# Reading a minibinder's interface with a PemK/MazF family toxin

The target, a type II toxin-antitoxin system PemK/MazF family toxin from Thermococcaceae, has this sequence: MNPKGELSQWEIVLVDFPFVDLTSRKLRPALVASNKELNRISNAIVVLQITSNLNSGFAEYNVGITDRDVIRYAGTRPLRPSLIKPYVVFTLEKSLIRKRIGVLREEKIQEVKEGLKRVFGLYGQPMRVSSPLGRNFPHHPERSGEEGLKS

The starting design, a 66-residue minibinder, has this one: DKELIKKLIDEIEELEILANDFEDDMQEMAPNYTPEEFKKNVESFNSQIEEVLKPIFSLVKKILAQ

Computed backbone of the complex, before any changes:
């Protein structure tokens, strides 16, 4: 049974993706990445692809999940070990959601956030980040931009 | 009403997801796989399908026995 109410950030949903020929749909799990306020006001949501193929894609960017990483809604099938791909991003109409599966636990949410930072190159801002994260190589040069803590 | 049929539908949906995942991976990555990596992906996919087929057959037998 799907819960009622607004879609939250970090929910796992099953989505009926329209296929190219428009005569069939491709059922896939996805992670809601857009925040709750945007989800409320828009017809669409931003999602990240989830795959149960553990050999898929690019290992250094994938975020692994298992059923224990998800607070599942009642009556849902246990989640198979899967990968969240932060580099495979879609904007989808909410009407394409077939089922709501559950919400990621906090620890895994932090891993997804780190994955998104890697994908979009969001390192190098002086913030409250307590420790350096995965900035070995390749390392881009420090150029222009804000050096202080603002906002 | 029919709890067994609902469970069967859930397992059939899982087959759809597994097939879609495999298809997408092959389209995205297969040109870059070594022959060994390709074989591992096929074996993994077959194993995942078998894991879902077992409960499907079990549920069908239960429904037929009603």
């Amino acid at each position: 049974m799907n819960p009622k109410g607004e879609l939250s950030q970090w929910e796992i949903v099953l989505v009926d993706f329209p296929f190219v020929d428009l005569t069939s749909r491709k059922l896939r799990p996805a992670l809601v990445a857009s925040n709750k306020e945007l989800n409320r006001i828009s017809n669409a949501i931003v999602v990240l692809q989830i795959t149960s193929n553990l050999n898929s894609g690019f290992a250094e960017y994938n975020v692994g999940i298992t059923d224990r990483d998800v607070i599942r809604y009642a009556g849902t099938r246990p989640l198979r070990p899967s990968l969240i791909k932060p580099y495979v991003v879609f904007t989808l109409e909410k009407s394409l959601i077939r089922k709501r599966i559950g919400v990621l636990r906090e620890e895994k949410i932090q891993e997804v956030k780190e994955g998104l930072k890697r994908v979009f190159g969001l390192y190098g801002q002086p913030m409250r980040v307590s420790s350096p994260l995965g900035r070995n190589f390749p390392h881009h040069p420090e150029r222009s931009g804000e050096e202080g803590l603002k906002s | 009403d029919k709890e067994l049929i609902k469970k069967l539908i859930d397992e059939i949906e899982e087959l759809e997801i597994l097939a879609n995942d495999f298809e997408d991976d092959m389209q995205e990555m297969a040109p870059n796989y070594t022959p060994e990596e390709f074989k591992k992906n096929v074996e993994s996919f077959n194993s995942q399908i078998e894991e879902v087929l077992k409960p499907i057959f079990s549920l069908v037998k239960k429904i037929l026995a009603q």

The site spans strands and loops of the target. The strands present a hydrophobic patch (L14, L27, P29) and the basic residues K26, R28, R98 and K99. The loops add R77, R80 and a largely polar stretch from S52 to G57. The binder lays its acidic helix 1 across this surface, with further contacts from helix 2.

Every structure and outcome here is a model's prediction, plausible but untested by experiment. Each variant is built on the current lead and compared with it, beginning with the starting design. Mutations always refer to the binder.

## Helix 1 and the basic surface

Q: Would swapping the current lead for the E13D variant improve predicted binding?

A: No, it's a lateral change. Binder E13, on helix 1, rests against target L27 and forms salt bridges with target R98 and K99. The shorter aspartate keeps L27 and R98 but lets go of K99, which suggests that this pairing is dispensable. The lead keeps E13.

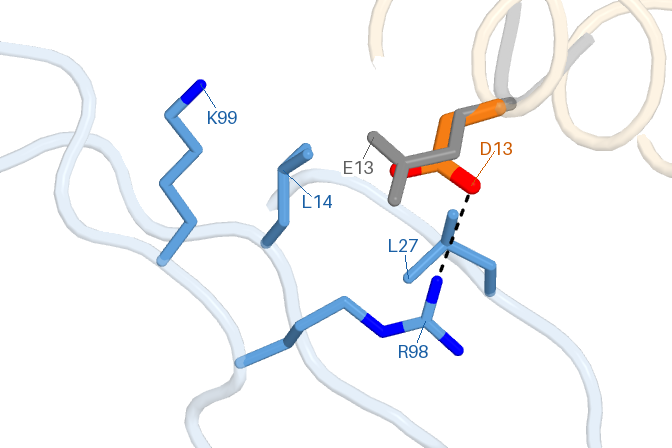
E13D beside target L14, L27, R98 and K99, with the old side chain in gray, the new one in orange and target residues in blue. The close-ups each come from a single predicted structure, whose polar contacts are dashed; the description keeps to bonds found in a majority of the models.

Q: Pick the right word for the E13R variant's predicted binding: stronger or weaker?

A: Weaker. Arginine still lies against target L27, but the salt bridges to target R98 and K99 disappear. Elsewhere, binder D10 loses target K99 and binder I17 leaves target P29, while binder D24 gains packing on target K26. A positive charge is probably unwelcome beside this basic cluster.

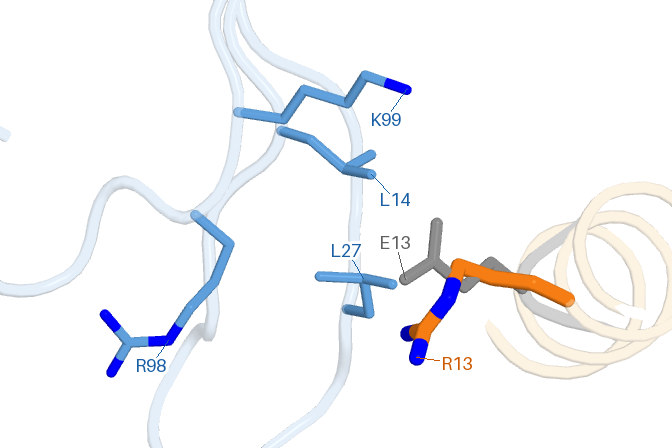
E13R with target L14, L27, R98 and K99.

Q: Should the E14I variant be considered a predicted downgrade from the current lead?

A: Yes, a downgrade. Binder E14, on helix 1, lies along target R77 and pairs with the charges of R77 and R80. With isoleucine, the model cannot place the binder reliably, so there are no new contacts to read. The likely problem is that a hydrocarbon side chain offers those arginines no countercharge.

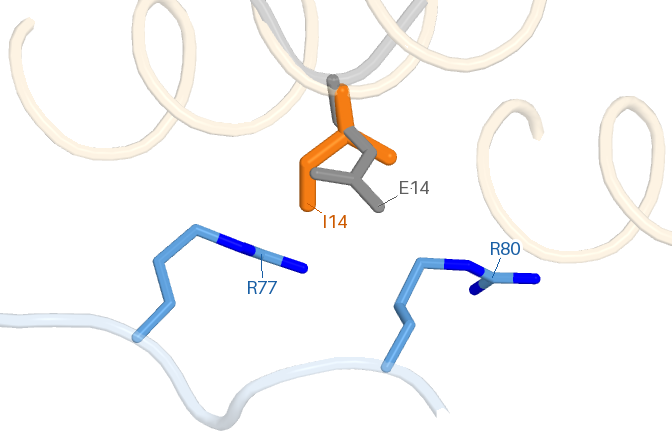
E14I with target R77 and R80.

Q: Would trading the current lead for the N20Q variant be expected to improve binding?

A: No, a setback. Binder N20, on helix 1, nestles against target K26 and R28 and hydrogen-bonds to the backbone of target L27. Glutamine keeps that bond and the K26 contact but loses R28, and binder I17 slips off target P29. The extra methylene may make the amide too long for a snug fit against the strand.

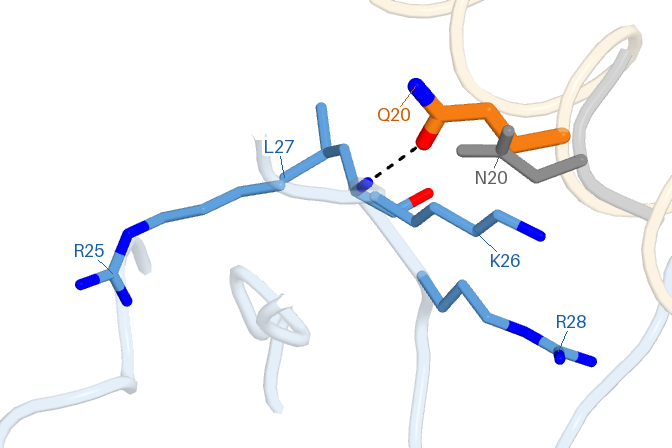
N20Q with target R25, K26, L27 and R28.

Q: Is the E11S variant's predicted binding stronger or weaker?

A: Neither; about equal. Binder E11, on helix 1, forms a salt bridge with target R77, whereas serine makes no lasting contact. Binder E14 shifts its packing from target R77 to R80, binder D21 and D24 settle against target R28 and K26 respectively, and binder D10 loses target K99. These adjustments may compensate, or E11 may simply contribute little. The lead stays as it is.

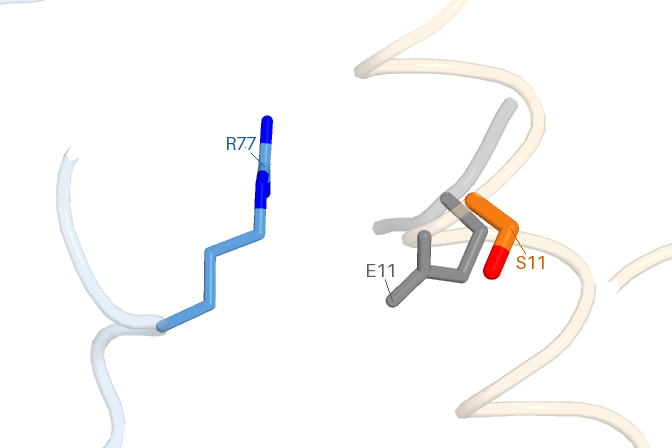
E11S with target R77.

## Helix 2 and the target's loops

Q: Does the model count the N41Q variant as a downgrade from the current lead?

A: No, essentially a lateral move. Binder N41, on helix 2, hydrogen-bonds to target N53. Glutamine preserves the bond and also reaches target N55, but the added contact brings no evident benefit and is not carried forward.

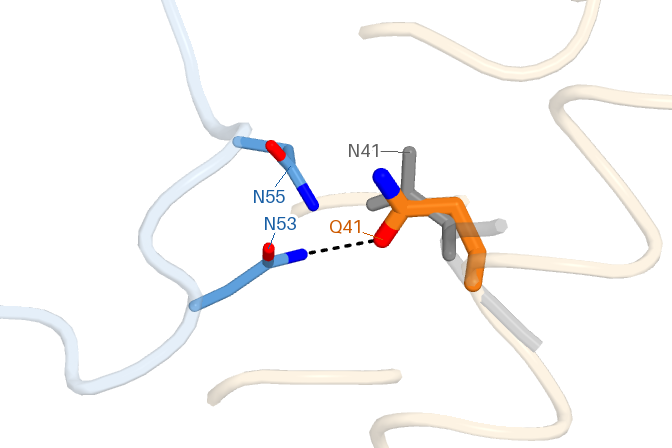
N41Q with target N53 and N55.

Q: Would replacing the current lead with the E51P variant improve predicted binding?

A: No, a setback. Binder E51, on helix 2, forms a salt bridge with target R80, and the proline variant has no trustworthy docked position. Proline removes the charge and also lacks the backbone NH that a helix uses for hydrogen bonding. Either could be responsible.

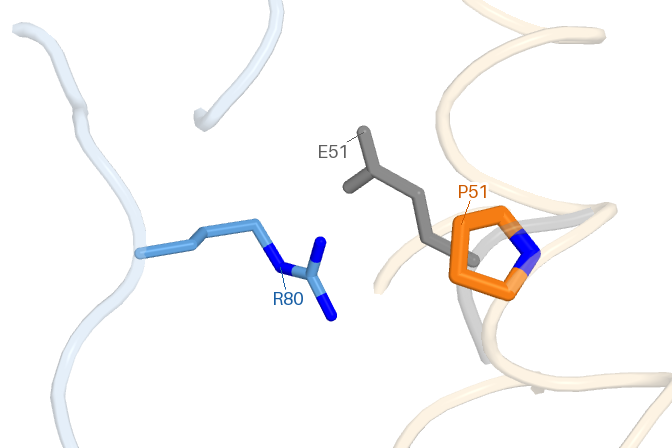
E51P with target R80.

Q: Pick the word for the Q48S variant's modelled binding: stronger or weaker?

A: Neither; about equal. Binder Q48, on helix 2, hydrogen-bonds to the backbone of target S52. Serine loses this bond and only grazes target R80, while binder E14 gains packing on that arginine. The bond appears to be optional, though the lead retains Q48.

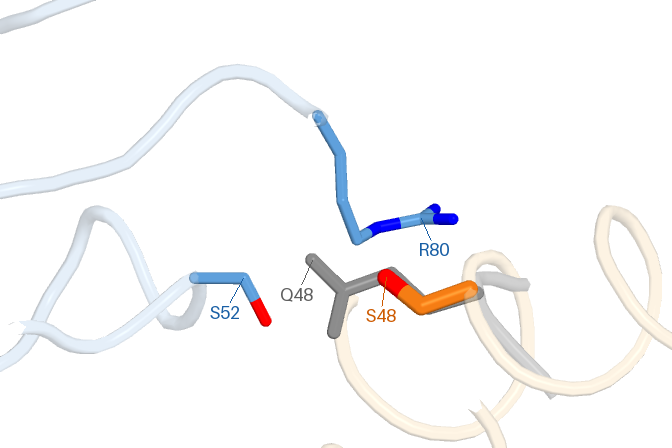
Q48S with target S52 and R80.

## The strand face and its surroundings

Q: Should we expect the E13M variant to be a downgrade from the current lead?

A: No, essentially a lateral move. Methionine gives up the glutamate's salt bridges to target R98 and K99 and merely brushes target L14 and L27. Since aspartate and methionine are tolerated while arginine is not, position 13 seems to need freedom from positive charge more than it needs an acid.

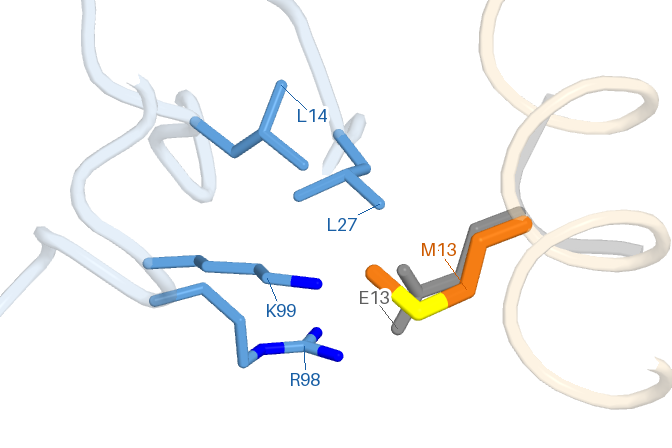
E13M with target L14, L27, R98 and K99.

Q: Would swapping the current lead for the I17W variant improve computed binding?

A: No, a setback. Binder I17, on helix 1, fits against the hydrophobic patch of target L14, L27 and P29. With tryptophan, the model finds no dependable arrangement of the complex. The indole ring is probably too bulky for the space that isoleucine fills.

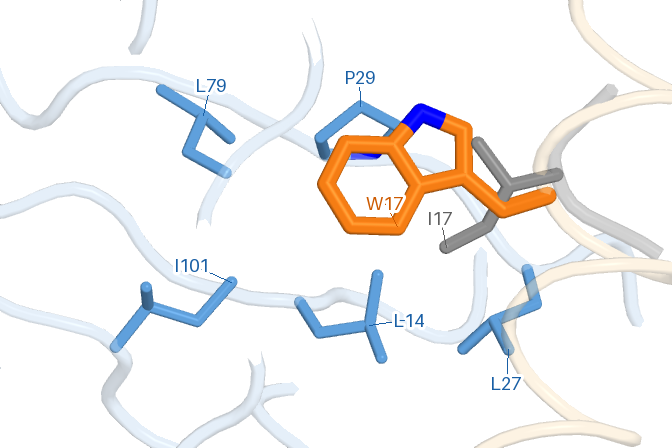
I17W with target L14, L27, P29, L79 and I101.

Q: Which word fits the N41L variant's predicted binding: stronger or weaker?

A: Neither; about equal. Leucine replaces the hydrogen bond to target N53 with packing against the same residue, and binder D25 stops packing on target S56. Position 41 apparently accepts a nonpolar contact in place of a polar one. The lead is unchanged.

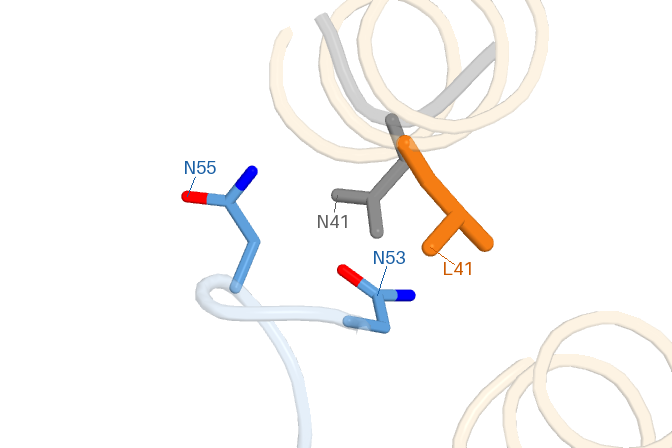
N41L with target N53 and N55.

Q: Is the Q48H variant a predicted downgrade from the current lead?

A: No, essentially a lateral move. Histidine makes only glancing contact with target S52 and R80, without the glutamine's bond to the S52 backbone. As with serine, the loss costs little, suggesting that position 48 is peripheral.

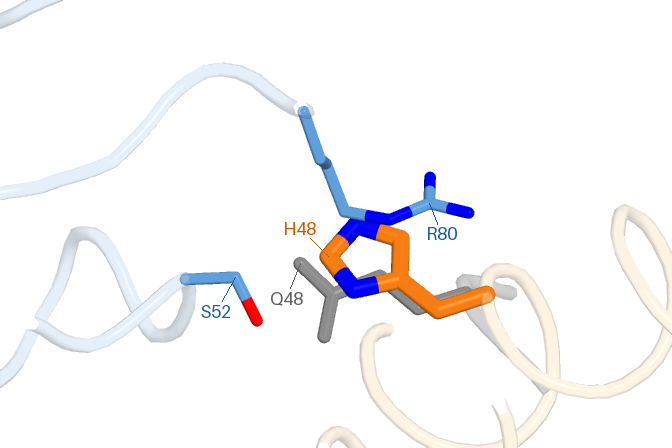
Q48H with target S52 and R80.

Q: Would exchanging the current lead for the D24I variant improve predicted binding?

A: No, it's a lateral change. Binder D24, on helix 1, forms salt bridges with target K26 and R28. Isoleucine instead leans on target F19 and R28, while binder D25 loses its packing on target N53. The new nonpolar contact may roughly repay the lost charge pairing. The starting design remains the lead.

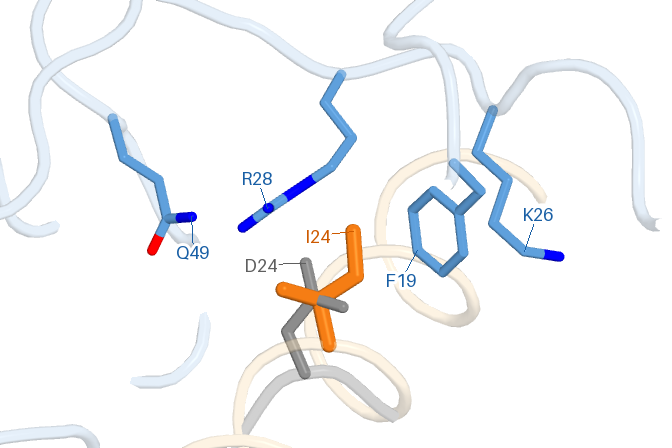
D24I with target F19, K26, R28 and Q49.

## The loops at either end of helix 1

Q: Pick the right word for the M29Q variant's predicted binding: stronger or weaker?

A: Stronger. Binder M29, toward the end of helix 1, rests on target G57 and F58. Glutamine trades that packing for a hydrogen bond to the backbone of G57. Glycine leaves its backbone accessible, so an amide plausibly suits this loop better than a nonpolar chain does. The M29Q variant becomes the current lead.

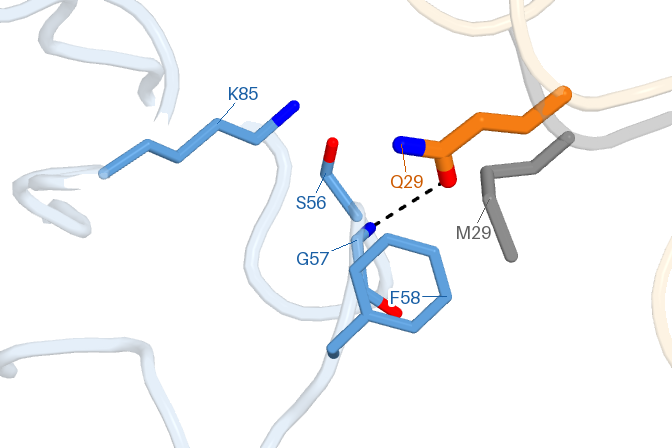
M29Q with target S56, G57, F58 and K85.

Q: Should adding N41R be considered a predicted downgrade from the current lead?

A: No, an upgrade. Arginine keeps the hydrogen bond to target N53, and the differences appear on helix 1. Binder E16 gains a salt bridge with target R98, binder D21 a backbone hydrogen bond to target N53, and binder E28 a hydrogen bond to target S56. Meanwhile, binder D21 stops packing on target T51, and binder D25 loses its hydrogen bonds to target N53 and S56.

Glutamine and leucine also contact N53 without any gain, although they were tried without M29Q. The benefit may therefore come from a resettling of the interface around the long, charged side chain. The current lead is now M29Q/N41R.

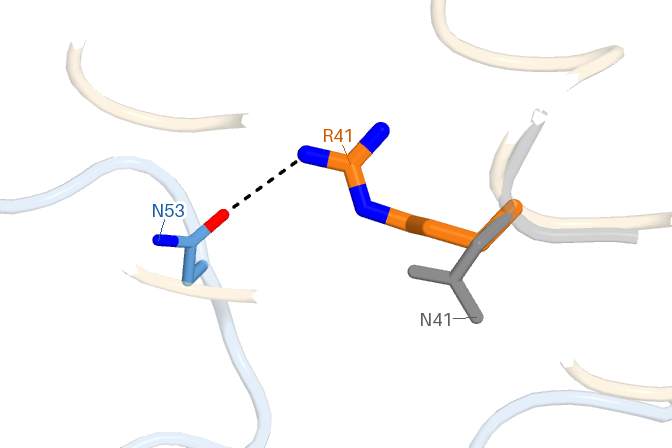
N41R with target N53, the old binder laid onto the new pose.

Q: Would swapping the current lead for its D10N variant improve predicted binding?

A: Yes, an improvement. Binder D10, early in helix 1, forms a salt bridge with target K99. Asparagine holds K99 through a hydrogen bond and also bonds to the backbone of target G75, although binder E13 loses its salt bridge with target R98. Unlike a carboxylate, an amide can donate hydrogen bonds, which may explain the gain. The current lead becomes D10N/M29Q/N41R.

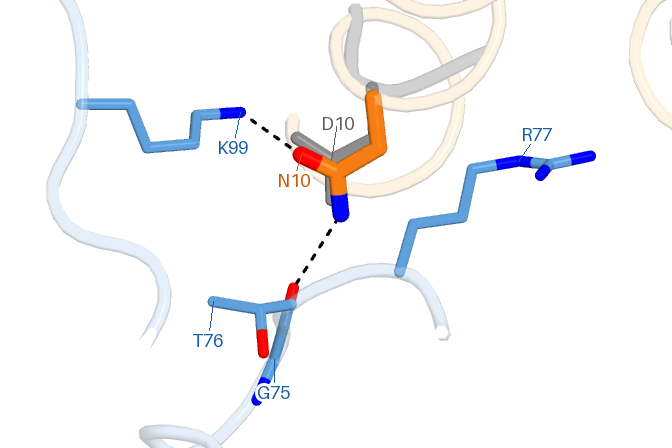
D10N with target G75, T76, R77 and K99.

## The middle of the interface

Q: Is the D25T variant expected to bind more strongly or more weakly?

A: More weakly. In the current lead, binder D25 on helix 1 sits against target N53. Threonine keeps that contact and adds a hydrogen bond, but binder D21 loses its backbone bond to the same asparagine. The new bond may displace a more useful one, so D25 stays.

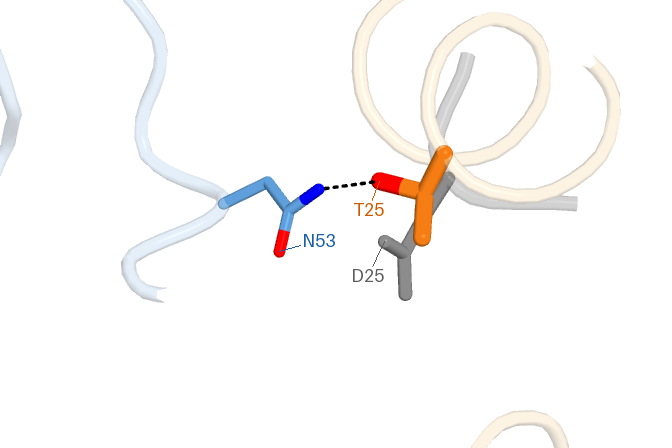
D25T with target N53.

Q: Should the D21K variant be considered a predicted downgrade from the current lead?

A: Yes, a large downgrade. Binder D21, on helix 1, hydrogen-bonds to the side chain and backbone of target S52, alongside its backbone bond to target N53. With lysine, the model cannot settle on a placement. A long, positive side chain is unlikely to reproduce the bonds that a compact carboxylate accepts from this loop.

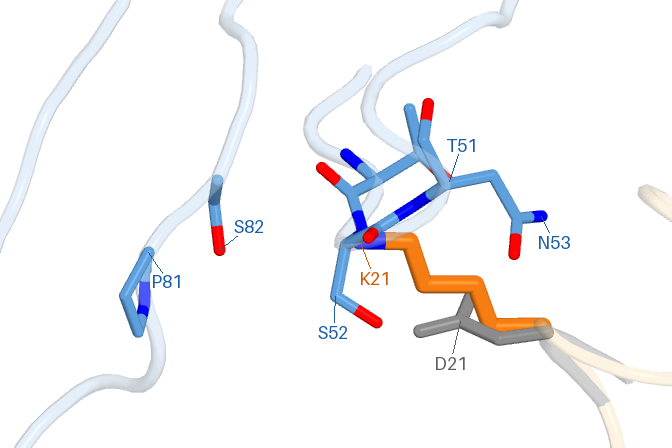
D21K with target T51, S52, N53, P81 and S82, the variant laid onto the earlier design's pose.

Q: Would trading the current lead for the N20D variant improve predicted binding?

A: No, a large setback. Aspartate retains the asparagine's packing on target K26 and a hydrogen bond to the backbone of target L27, so the local contacts do not explain the drop. Elsewhere, binder D21 gains target R28 and T51 but loses its backbone bond to target N53. Binder E23 loses its salt bridge with target K26, binder E28 loses its bond to target S56, and binder E16 comes close to the like charge of target D16.

Together with N20Q, this suggests that position 20 depends on both the length and the neutral amide of asparagine.

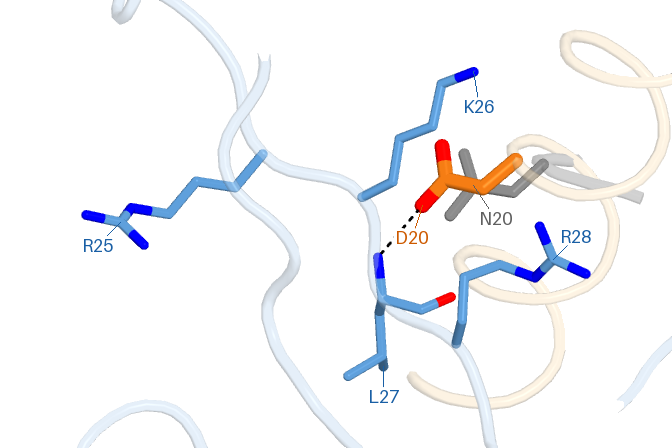
N20D with target R25, K26, L27 and R28.

## What the target wants from a binder

The best design overall is D10N/M29Q/N41R. It is predicted to bind far better than the starting design, and its interface is modelled with confidence. In this complex, binder Q29 bonds to the backbone of target N55, while binder E28 takes the backbone of target G57.

Its sequence is: DKELIKKLINEIEELEILANDFEDDMQEQAPNYTPEEFKKRVESFNSQIEEVLKPIFSLVKKILAQ

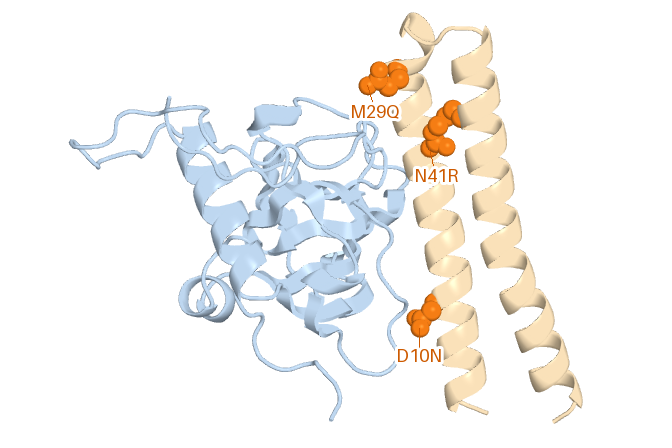
The whole final complex, with the target in pale blue, the binder in pale orange and the side chains that differ from the start as orange spheres.

The predictions favor an interface carried mainly by helix 1. Binder position 14 needs an acid facing target R77 and R80, and position 17 a moderately sized hydrophobic residue on target L14, L27 and P29. Position 20 prefers asparagine against the target's L27 backbone, and position 21 aspartate at target S52 and N53. Aspartate at binder position 25 and glutamate at 51 are also worth keeping.

Around this core, the model favors neutral amides at binder positions 10 and 29, where they reach the backbone of target loops, and arginine at 41 beside target N53. Binder positions 11, 13, 24 and 48 can each give up a salt bridge or hydrogen bond at little predicted cost.

The predictions argue against positive charge at binder positions 13 and 21, a hydrophobic replacement at 14, a bulky ring at 17, a longer or acidic side chain at 20, threonine at 25 and proline at 51. Although the site is basic, more negative charge on the binder is not automatically favored.